Ranking minibinder variants against ribosomal protein bL21

The target, bacterial large ribosomal subunit protein bL21: MYAIVESGGKQYKVEEGSTLRVEKIDFEIGQEIELDRVLMVVKDEEIIIGQPLEKSRVIAEVVDQDRHRKIRIFKFKRRKNYRRKIGHRQPYTALVVKRIEI

The starting design, a minibinder of 81 residues: SREETRRRIERLMARIFLRMDRGGVERDIRALLEALGEMLGLSADEVERIVMAEAEKQPGPTENDVILALLEYAVRVLKAQ

Modelled complex:
Amino acid sequence: MYAIVESGGKQYKVEEGSTLRVEKIDFEIGQEIELDRVLMVVKDEEIIIGQPLEKSRVIAEVVDQDRHRKIRIFKFKRRKNYRRKIGHRQPYTALVVKRIEI
Amino acid sequence: SREETRRRIERLMARIFLRMDRGGVERDIRALLEALGEMLGLSADEVERIVMAEAEKQPGPTENDVILALLEYAVRVLKAQ
Repeated sequence: MYAIVESGGKQYKVEEGSTLRVEKIDFEIGQEIELDRVLMVVKDEEIIIGQPLEKSRVIAEVVDQDRHRKIRIFKFKRRKNYRRKIGHRQPYTALVVKRIEI
Repeated sequence: SREETRRRIERLMARIFLRMDRGGVERDIRALLEALGEMLGLSADEVERIVMAEAEKQPGPTENDVILALLEYAVRVLKAQ
């Protein structure tokens, strides 16, 4: 059974046991959370959308709070064209999907 | 009929979603774009442009990001009908 969930304007394909990295959410490691929007579920090759999903829940555990790895490149701050790459190491929250309830 | 087109869209969405990680979904994606276009009165190319514009709001979308954007768009179309 798979679901599409939305977090931070991005969609993720998940199943129970999936890991995903979402835009940082201020929760503690080990905390269980409910993902906000379940867009679609596929169960037994059948799509479930709309009203049947109103009671659906995707429960995930926060397993890490970190930042994306960056490519190490020589900085040319002293060069005339240096520009700062804001967001080079975007923060993320790593989640493990514990259960999908519909 | 509209109901037959809706059923085909749902079937294609499920097939694409289940198989997207393994590849080989290109023909099903094209068929989905065509079926969505039929429902909306648009060509498949017009639907594809809409989906690509949405996916490109995030810089550097992967193939899977685009496929998921297509599936989300399809959900919105089906809910609006």

The site lies mostly on the target's strands, which supply Tyr2, Ala3, Ile4, Lys10, Gln11, Tyr12, Lys13, Leu39, Met40, Val42 and Ile47. Target loops add Gly9, Glu45, Ile49 and Gly50. The binder meets this surface with helices 1 and 4. All structures and binding effects here are computed, and only experiments could confirm them. Each mutant is made from and compared with the reference, the best design up to that point, beginning with the starting design.

What happens when D65E lengthens an acidic side chain on the binder's helix 4?

Prediction: Predicted affinity falls, and the reference stays. Binder Asp65 forms a salt bridge with target Lys10, whereas the mutant cannot be placed reliably on the target. Glutamate keeps the charge, so the length of the side chain may matter to this pairing.

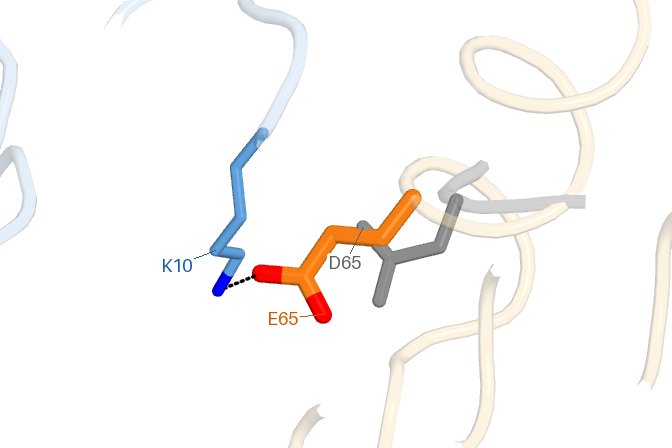
D65E beside target Lys10, with the old side chain in gray, the new one in orange and the target residue in blue. Dashes in these pictures mark polar contacts in a single prediction; some don't hold up in repeat predictions, and the text doesn't count them.

How do F17M on helix 1 and L68A and E72D on helix 4 fare together?

Prediction: The combination is expected to hurt and is set aside. In the reference, binder Phe17 lies against target Tyr2, Ala3, Ile4, Lys13, Met40 and Val42. Binder Leu68 meets target Ile4, Gln11, Tyr12 and Lys13, and binder Glu72 touches target Gln11 and Leu39. The mutant has no dependable binding mode. Smaller side chains may leave gaps, but no single mutation can be blamed.

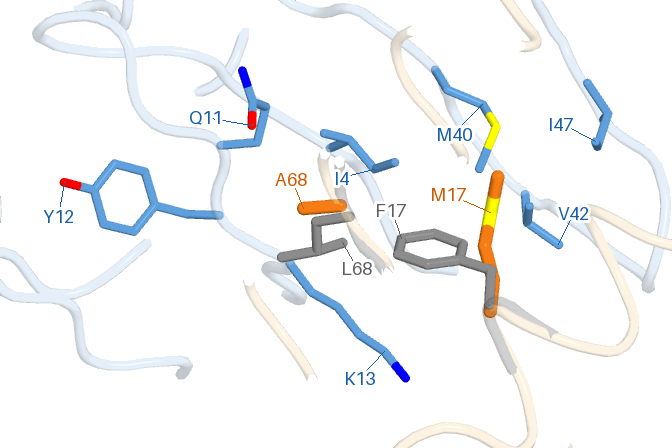
F17M and L68A, overlaid on the reference pose, with target Ile4, Gln11, Tyr12, Lys13, Met40, Val42 and Ile47.

What does A14K do on helix 1?

Prediction: Predicted affinity rises sharply, and this mutant becomes the reference. Binder Ala14 only grazes target Val42 and Glu45. Lysine lies along both and hydrogen bonds to the backbone of Glu45, although binder Leu18 loses touch with that glutamate. The gain probably reflects lysine's two parts, a hydrocarbon stem that covers surface and an amino tip that donates a hydrogen bond.

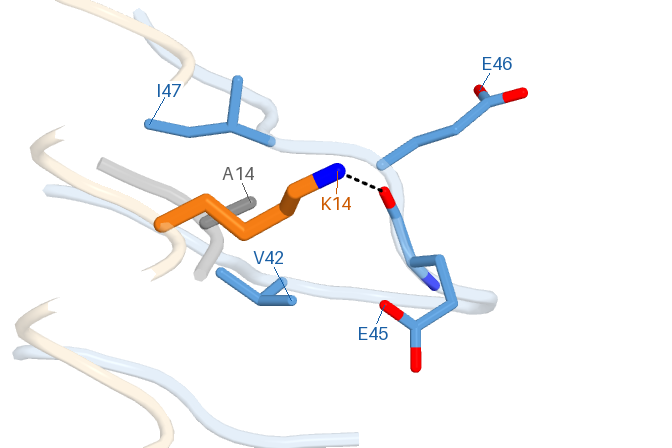
A14K with target Val42, Glu45, Glu46 and Ile47.

What comes of L18F, one turn further along helix 1?

Prediction: Predicted binding is much weaker, so Leu18 stays. Both side chains contact target Tyr2 and Val42, but other contacts suffer. Binder Glu10 and Met13 lose target Ile47, and binder Phe17 loses target Ala3. The larger ring may disturb the seating of the helix.

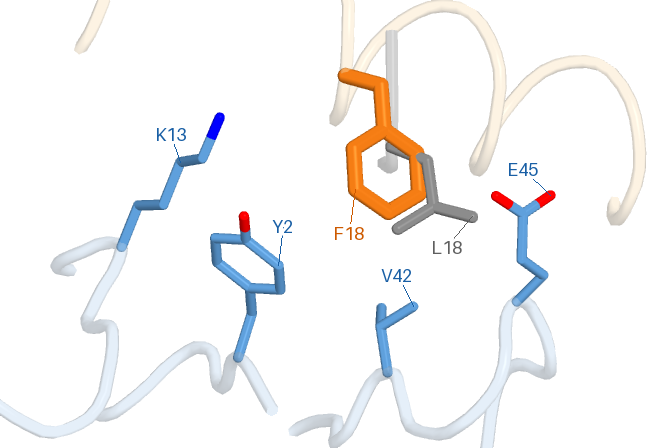
L18F with target Tyr2, Lys13, Val42 and Glu45.

What if L68R puts a positive charge on helix 4?

Prediction: This mutation is predicted to destabilize the complex greatly and is dropped. Binder Leu68 nestles between target Ile4 and the strand running from Gln11 to Lys13, and with arginine no convincing arrangement emerges. A long, charged side chain probably suits neither the nonpolar contact nor the nearby target lysine.

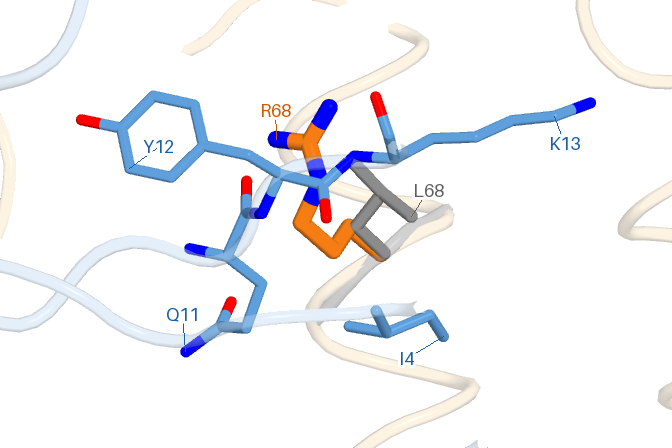
L68R, overlaid on the reference pose, with target Ile4, Gln11, Tyr12 and Lys13.

How does M20I, an exchange of nonpolar residues on helix 1, compare?

Prediction: Predicted affinity falls steeply, and Met20 is kept. Either residue rests against target Lys13, so the contacts do not explain the loss. Isoleucine branches next to the backbone and may adapt less readily than flexible methionine.

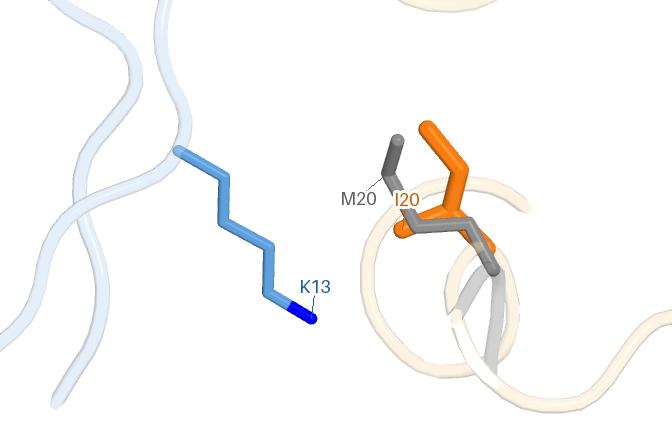
M20I beside target Lys13.

What is the effect of F17L on helix 1?

Prediction: Predicted binding is greatly reduced, and the reference stands. Leucine keeps the contacts with target Ile4, Lys13, Met40 and Val42, and the backbone hydrogen bond to Lys13, but misses target Tyr2 and Ala3. The binder also shifts. Its Met13 moves from target Ile47 to Ile49, its Leu78 leaves target Ile49, and its Asp65 loses the salt bridge to target Lys10. The full ring appears to help position both helices.

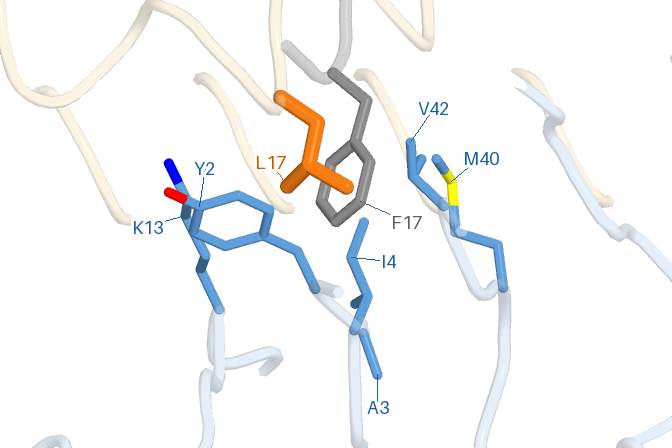
F17L with target Tyr2, Ala3, Ile4, Lys13, Met40 and Val42.

What follows when E10W places an aromatic ring earlier in helix 1?

Prediction: It is expected to hurt badly and is not kept. Binder Glu10 leans on target Ile47, while the tryptophan mutant has no trustworthy placement. The neighboring surface is nonpolar, but so large a ring may not fit it.

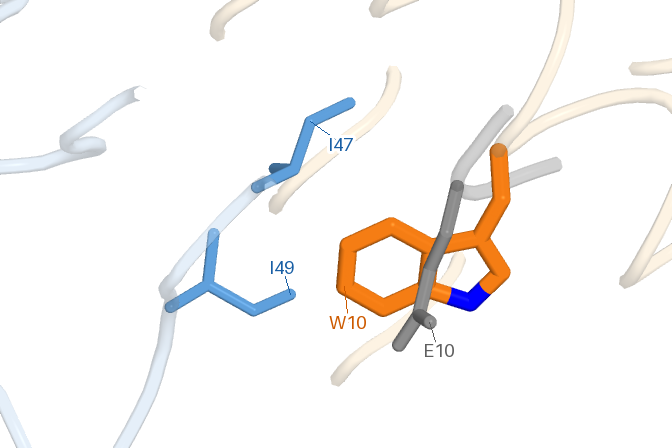
E10W with target Ile47 and Ile49.

What about K14N and D21V on helix 1, joined by K79Y on helix 4?

Prediction: Predicted binding is far weaker, and none of the three is carried forward. The mutations replace binder Lys14, with its hydrogen bond to target Glu45, binder Asp21, with its salt bridge to target Lys13, and binder Lys79, which touches target Gly50. How the mutant sits is uncertain. Losing those polar links is a plausible cause, though the effects cannot be separated.

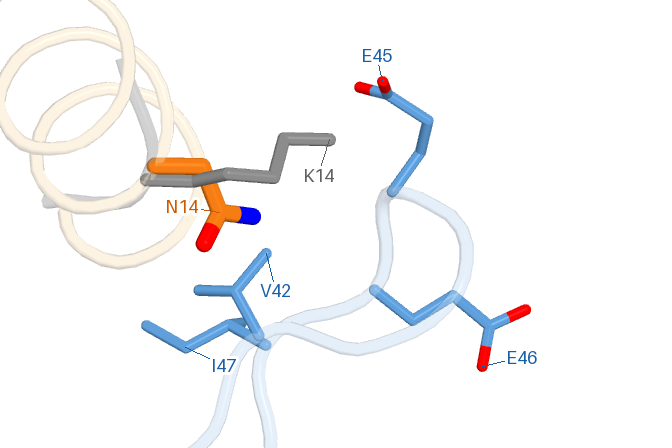
K14N, overlaid on the reference pose, with target Val42, Glu45, Glu46 and Ile47.

How does the complex respond to F17Q, an amide in place of a ring?

Prediction: Predicted affinity falls a long way, so Phe17 remains. The broad contact of binder Phe17 gives way to a poorly defined complex. Polar glutamine is probably a poor cover for target Ile4, Met40 and Val42.

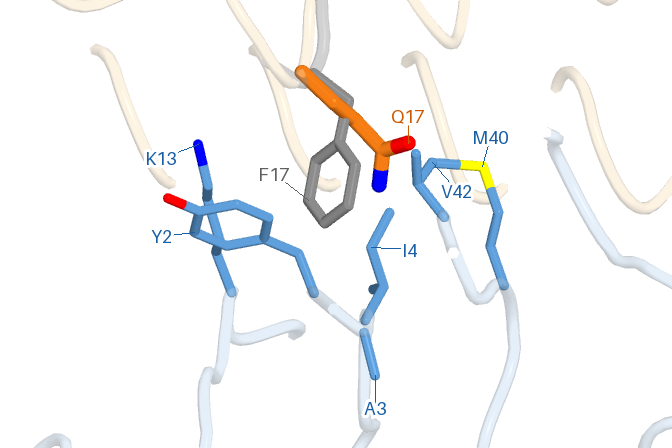
F17Q, overlaid on the reference pose, with target Tyr2, Ala3, Ile4, Lys13, Met40 and Val42.

What happens with E72S on helix 4?

Prediction: Predicted binding is stronger, and E72S joins A14K in the new reference. Binder Glu72 contacts target Gln11 and Leu39 but sits near target Glu6, another negative charge. Serine keeps only the Gln11 contact. Relief from repulsion likely outweighs the lost packing.

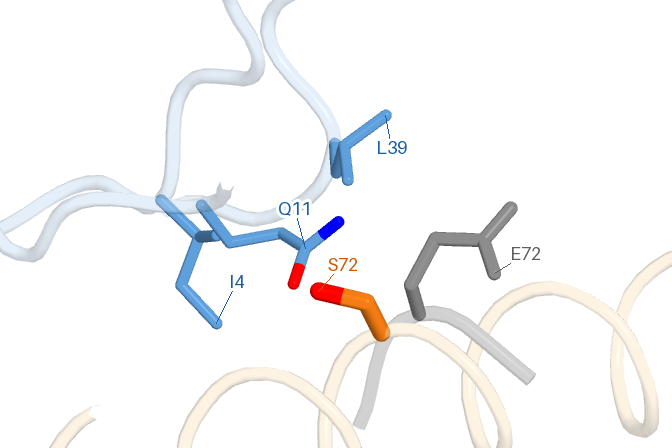
E72S with target Ile4, Gln11 and Leu39.

What do E10Y and F17I on helix 1 do alongside L71H on helix 4?

Prediction: Together they are predicted to destabilize the complex severely, and the reference holds. There, binder Glu10 touches target Ile47, while binder Phe17 and Leu71 both bear on target Ile4. The mutant's contacts cannot be read with confidence. Losing the ring at position 17 could suffice, given F17L and F17Q, but this mutant does not isolate it.

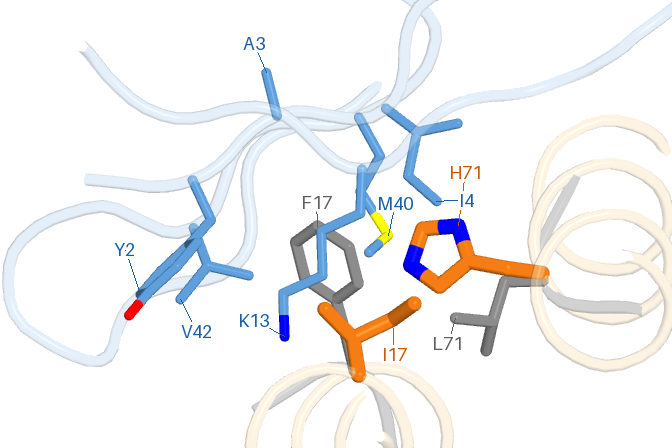
F17I and L71H, overlaid on the reference pose, with target Tyr2, Ala3, Ile4, Lys13, Met40 and Val42.

How does A69V on helix 4 fare?

Prediction: Predicted binding is essentially unchanged, and the reference keeps Ala69. Alanine and valine both merely brush target Gln11, which suggests that this position has room to spare and contributes little.

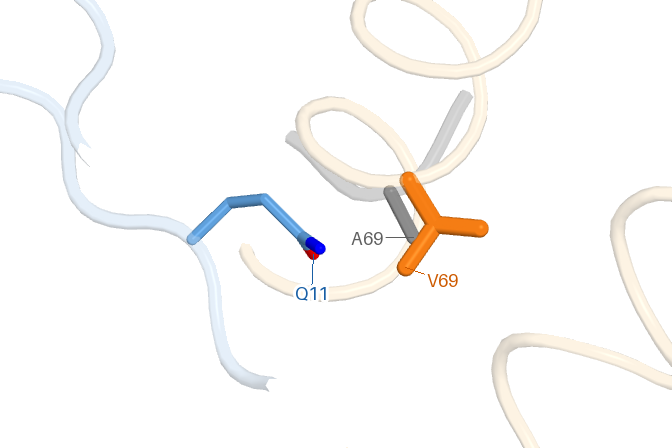
A69V beside target Gln11.

What results from D21T on helix 1 with L68V and S72H on helix 4?

Prediction: Predicted affinity falls heavily, and the set is discarded. Threonine lacks the charge that pairs binder Asp21 with target Lys13, valine is shorter than binder Leu68, and histidine adds bulk where binder Ser72 meets target Gln11. Any of these might contribute, and no reliable bound structure is available to distinguish them.

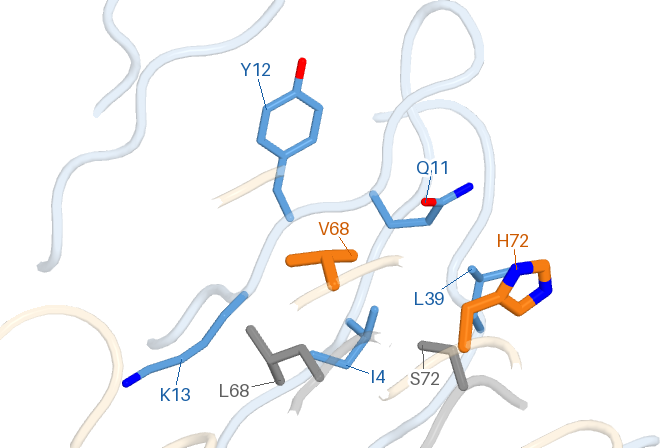
L68V and S72H with target Ile4, Gln11, Tyr12, Lys13 and Leu39.

What if F17P introduces proline into helix 1?

Prediction: Predicted binding is much reduced, and Phe17 again stays. The mutant finds no clear seat on the target. Proline removes the ring that spans target Tyr2, Ile4 and Met40, and it may also bend the helix where the backbone hydrogen bonds to target Lys13.

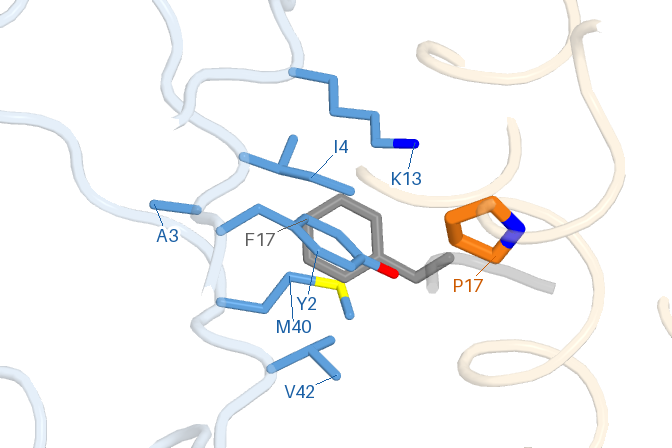
F17P with target Tyr2, Ala3, Ile4, Lys13, Met40 and Val42.

And what if K79P introduces proline near the end of helix 4?

Prediction: Predicted affinity stays about level, so the reference is retained. Binder Lys79 touches target Gly50, whereas proline makes no lasting contact, and binder Val75 and Leu78 both lose target Ile49. These contacts near the chain's end seem to count for little.

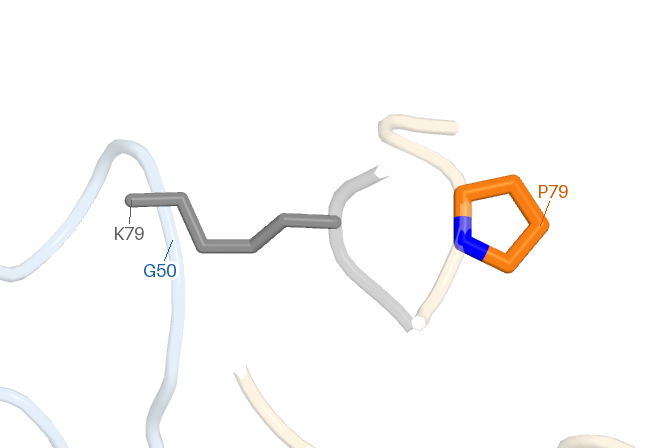
K79P beside target Gly50.

What does L18N do on helix 1?

Prediction: Predicted binding is weaker, and the mutation is left behind. Binder Leu18 sits against target Tyr2 and Val42, while asparagine only skims target Lys13 and Val42. Taken with L18F, this suggests a preference for a nonpolar side chain of medium size.

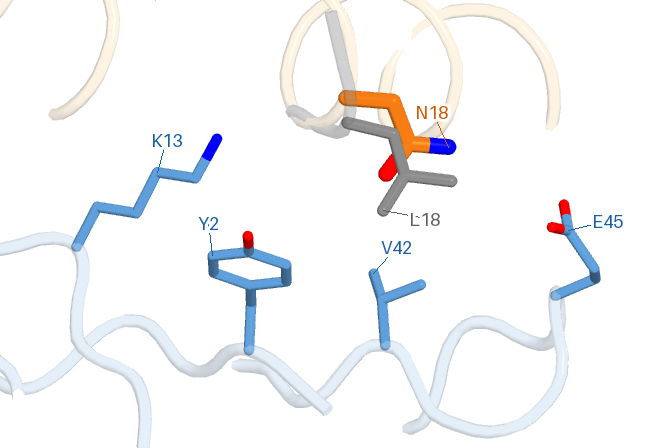
L18N with target Tyr2, Lys13, Val42 and Glu45.

How does E10L on helix 1 combine with A69V and S72A on helix 4?

Prediction: The trio is predicted to stabilize the complex, and all three enter the reference. Binder Leu10 keeps the contact that glutamate has with target Ile47 and reaches target Ile49 as well. Binder Ala72 meets target Gln11 as serine does, and binder Val69, like alanine, scarcely reaches it. The wider nonpolar contact is a plausible source of the gain. However, only A69V is tested alone, with no clear effect, so the credit cannot be assigned.

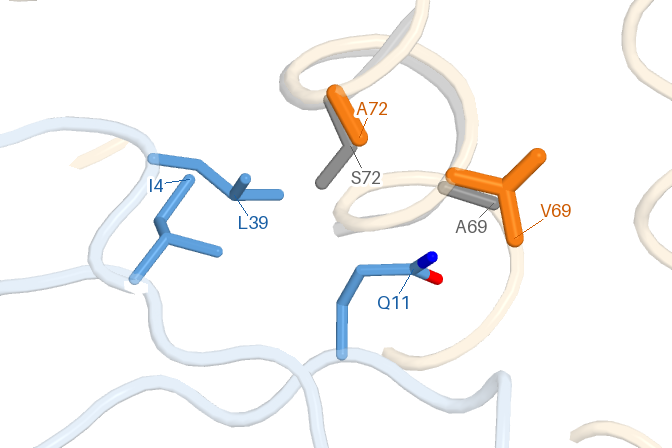
S72A and A69V with target Ile4, Gln11 and Leu39.

What is the effect of L68F on helix 4?

Prediction: Predicted affinity falls sharply, and Leu68 is kept. Phenylalanine still contacts target Ile4, Gln11 and Lys13 but loses Tyr12. On helix 1, binder Lys14, Leu18 and Met20 lose target Val42, Tyr2 and Lys13, respectively. Extra bulk on one helix may prop the other away from the surface.

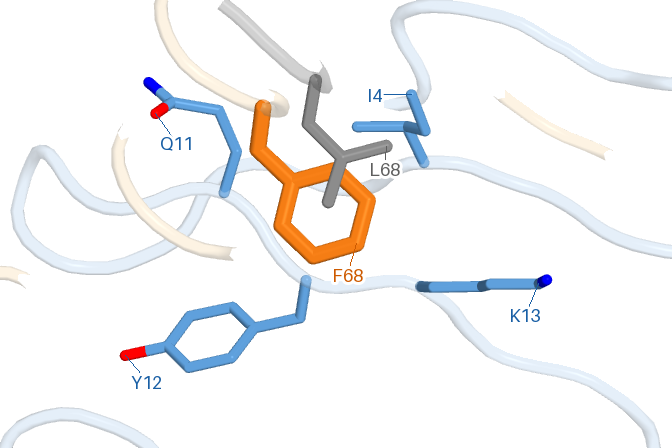
L68F with target Ile4, Gln11, Tyr12 and Lys13.

The best design overall carries E10L, A14K, A69V and E72A relative to the start: SREETRRRILRLMKRIFLRMDRGGVERDIRALLEALGEMLGLSADEVERIVMAEAEKQPGPTENDVILVLLAYAVRVLKAQ

Its predicted binding is far stronger than that of the starting design, and its interface is modelled with confidence.

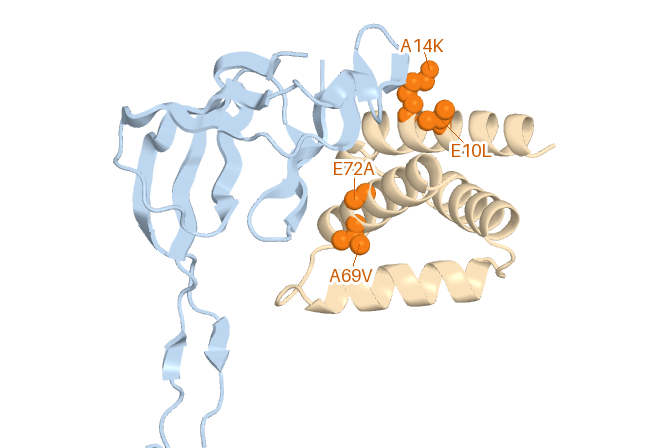
The whole final complex, with the target in pale blue, the binder in pale orange and the side chains that differ from the start as orange spheres.

What does this target want from a binder?

The predictions favor a closely fitted nonpolar center, with binder Phe17 and Leu68 sharing target Ile4 and Lys13. Every mutant that replaces either has weaker predicted binding. Beside them, the favored binder residues are a medium-sized leucine at 18, a flexible methionine at 20 and a lysine at 14, long enough to reach the backbone of target Glu45. Binder Asp21 and Asp65 pair with target Lys13 and Lys10. Aspartate is preferred to glutamate at 65, while position 21 is changed only in combinations.

The predictions also favor a small, uncharged residue at binder position 72, near target Glu6. Binder Leu10 appears to suit target Ile47 and Ile49, though that evidence comes from a combined mutant, and binder positions 69 and 79 tolerate valine and proline, respectively. The predictions argue against a negative charge at 72, a positive charge at 68, proline or a polar side chain at 17, and aromatic bulk at 10, 18 or 68.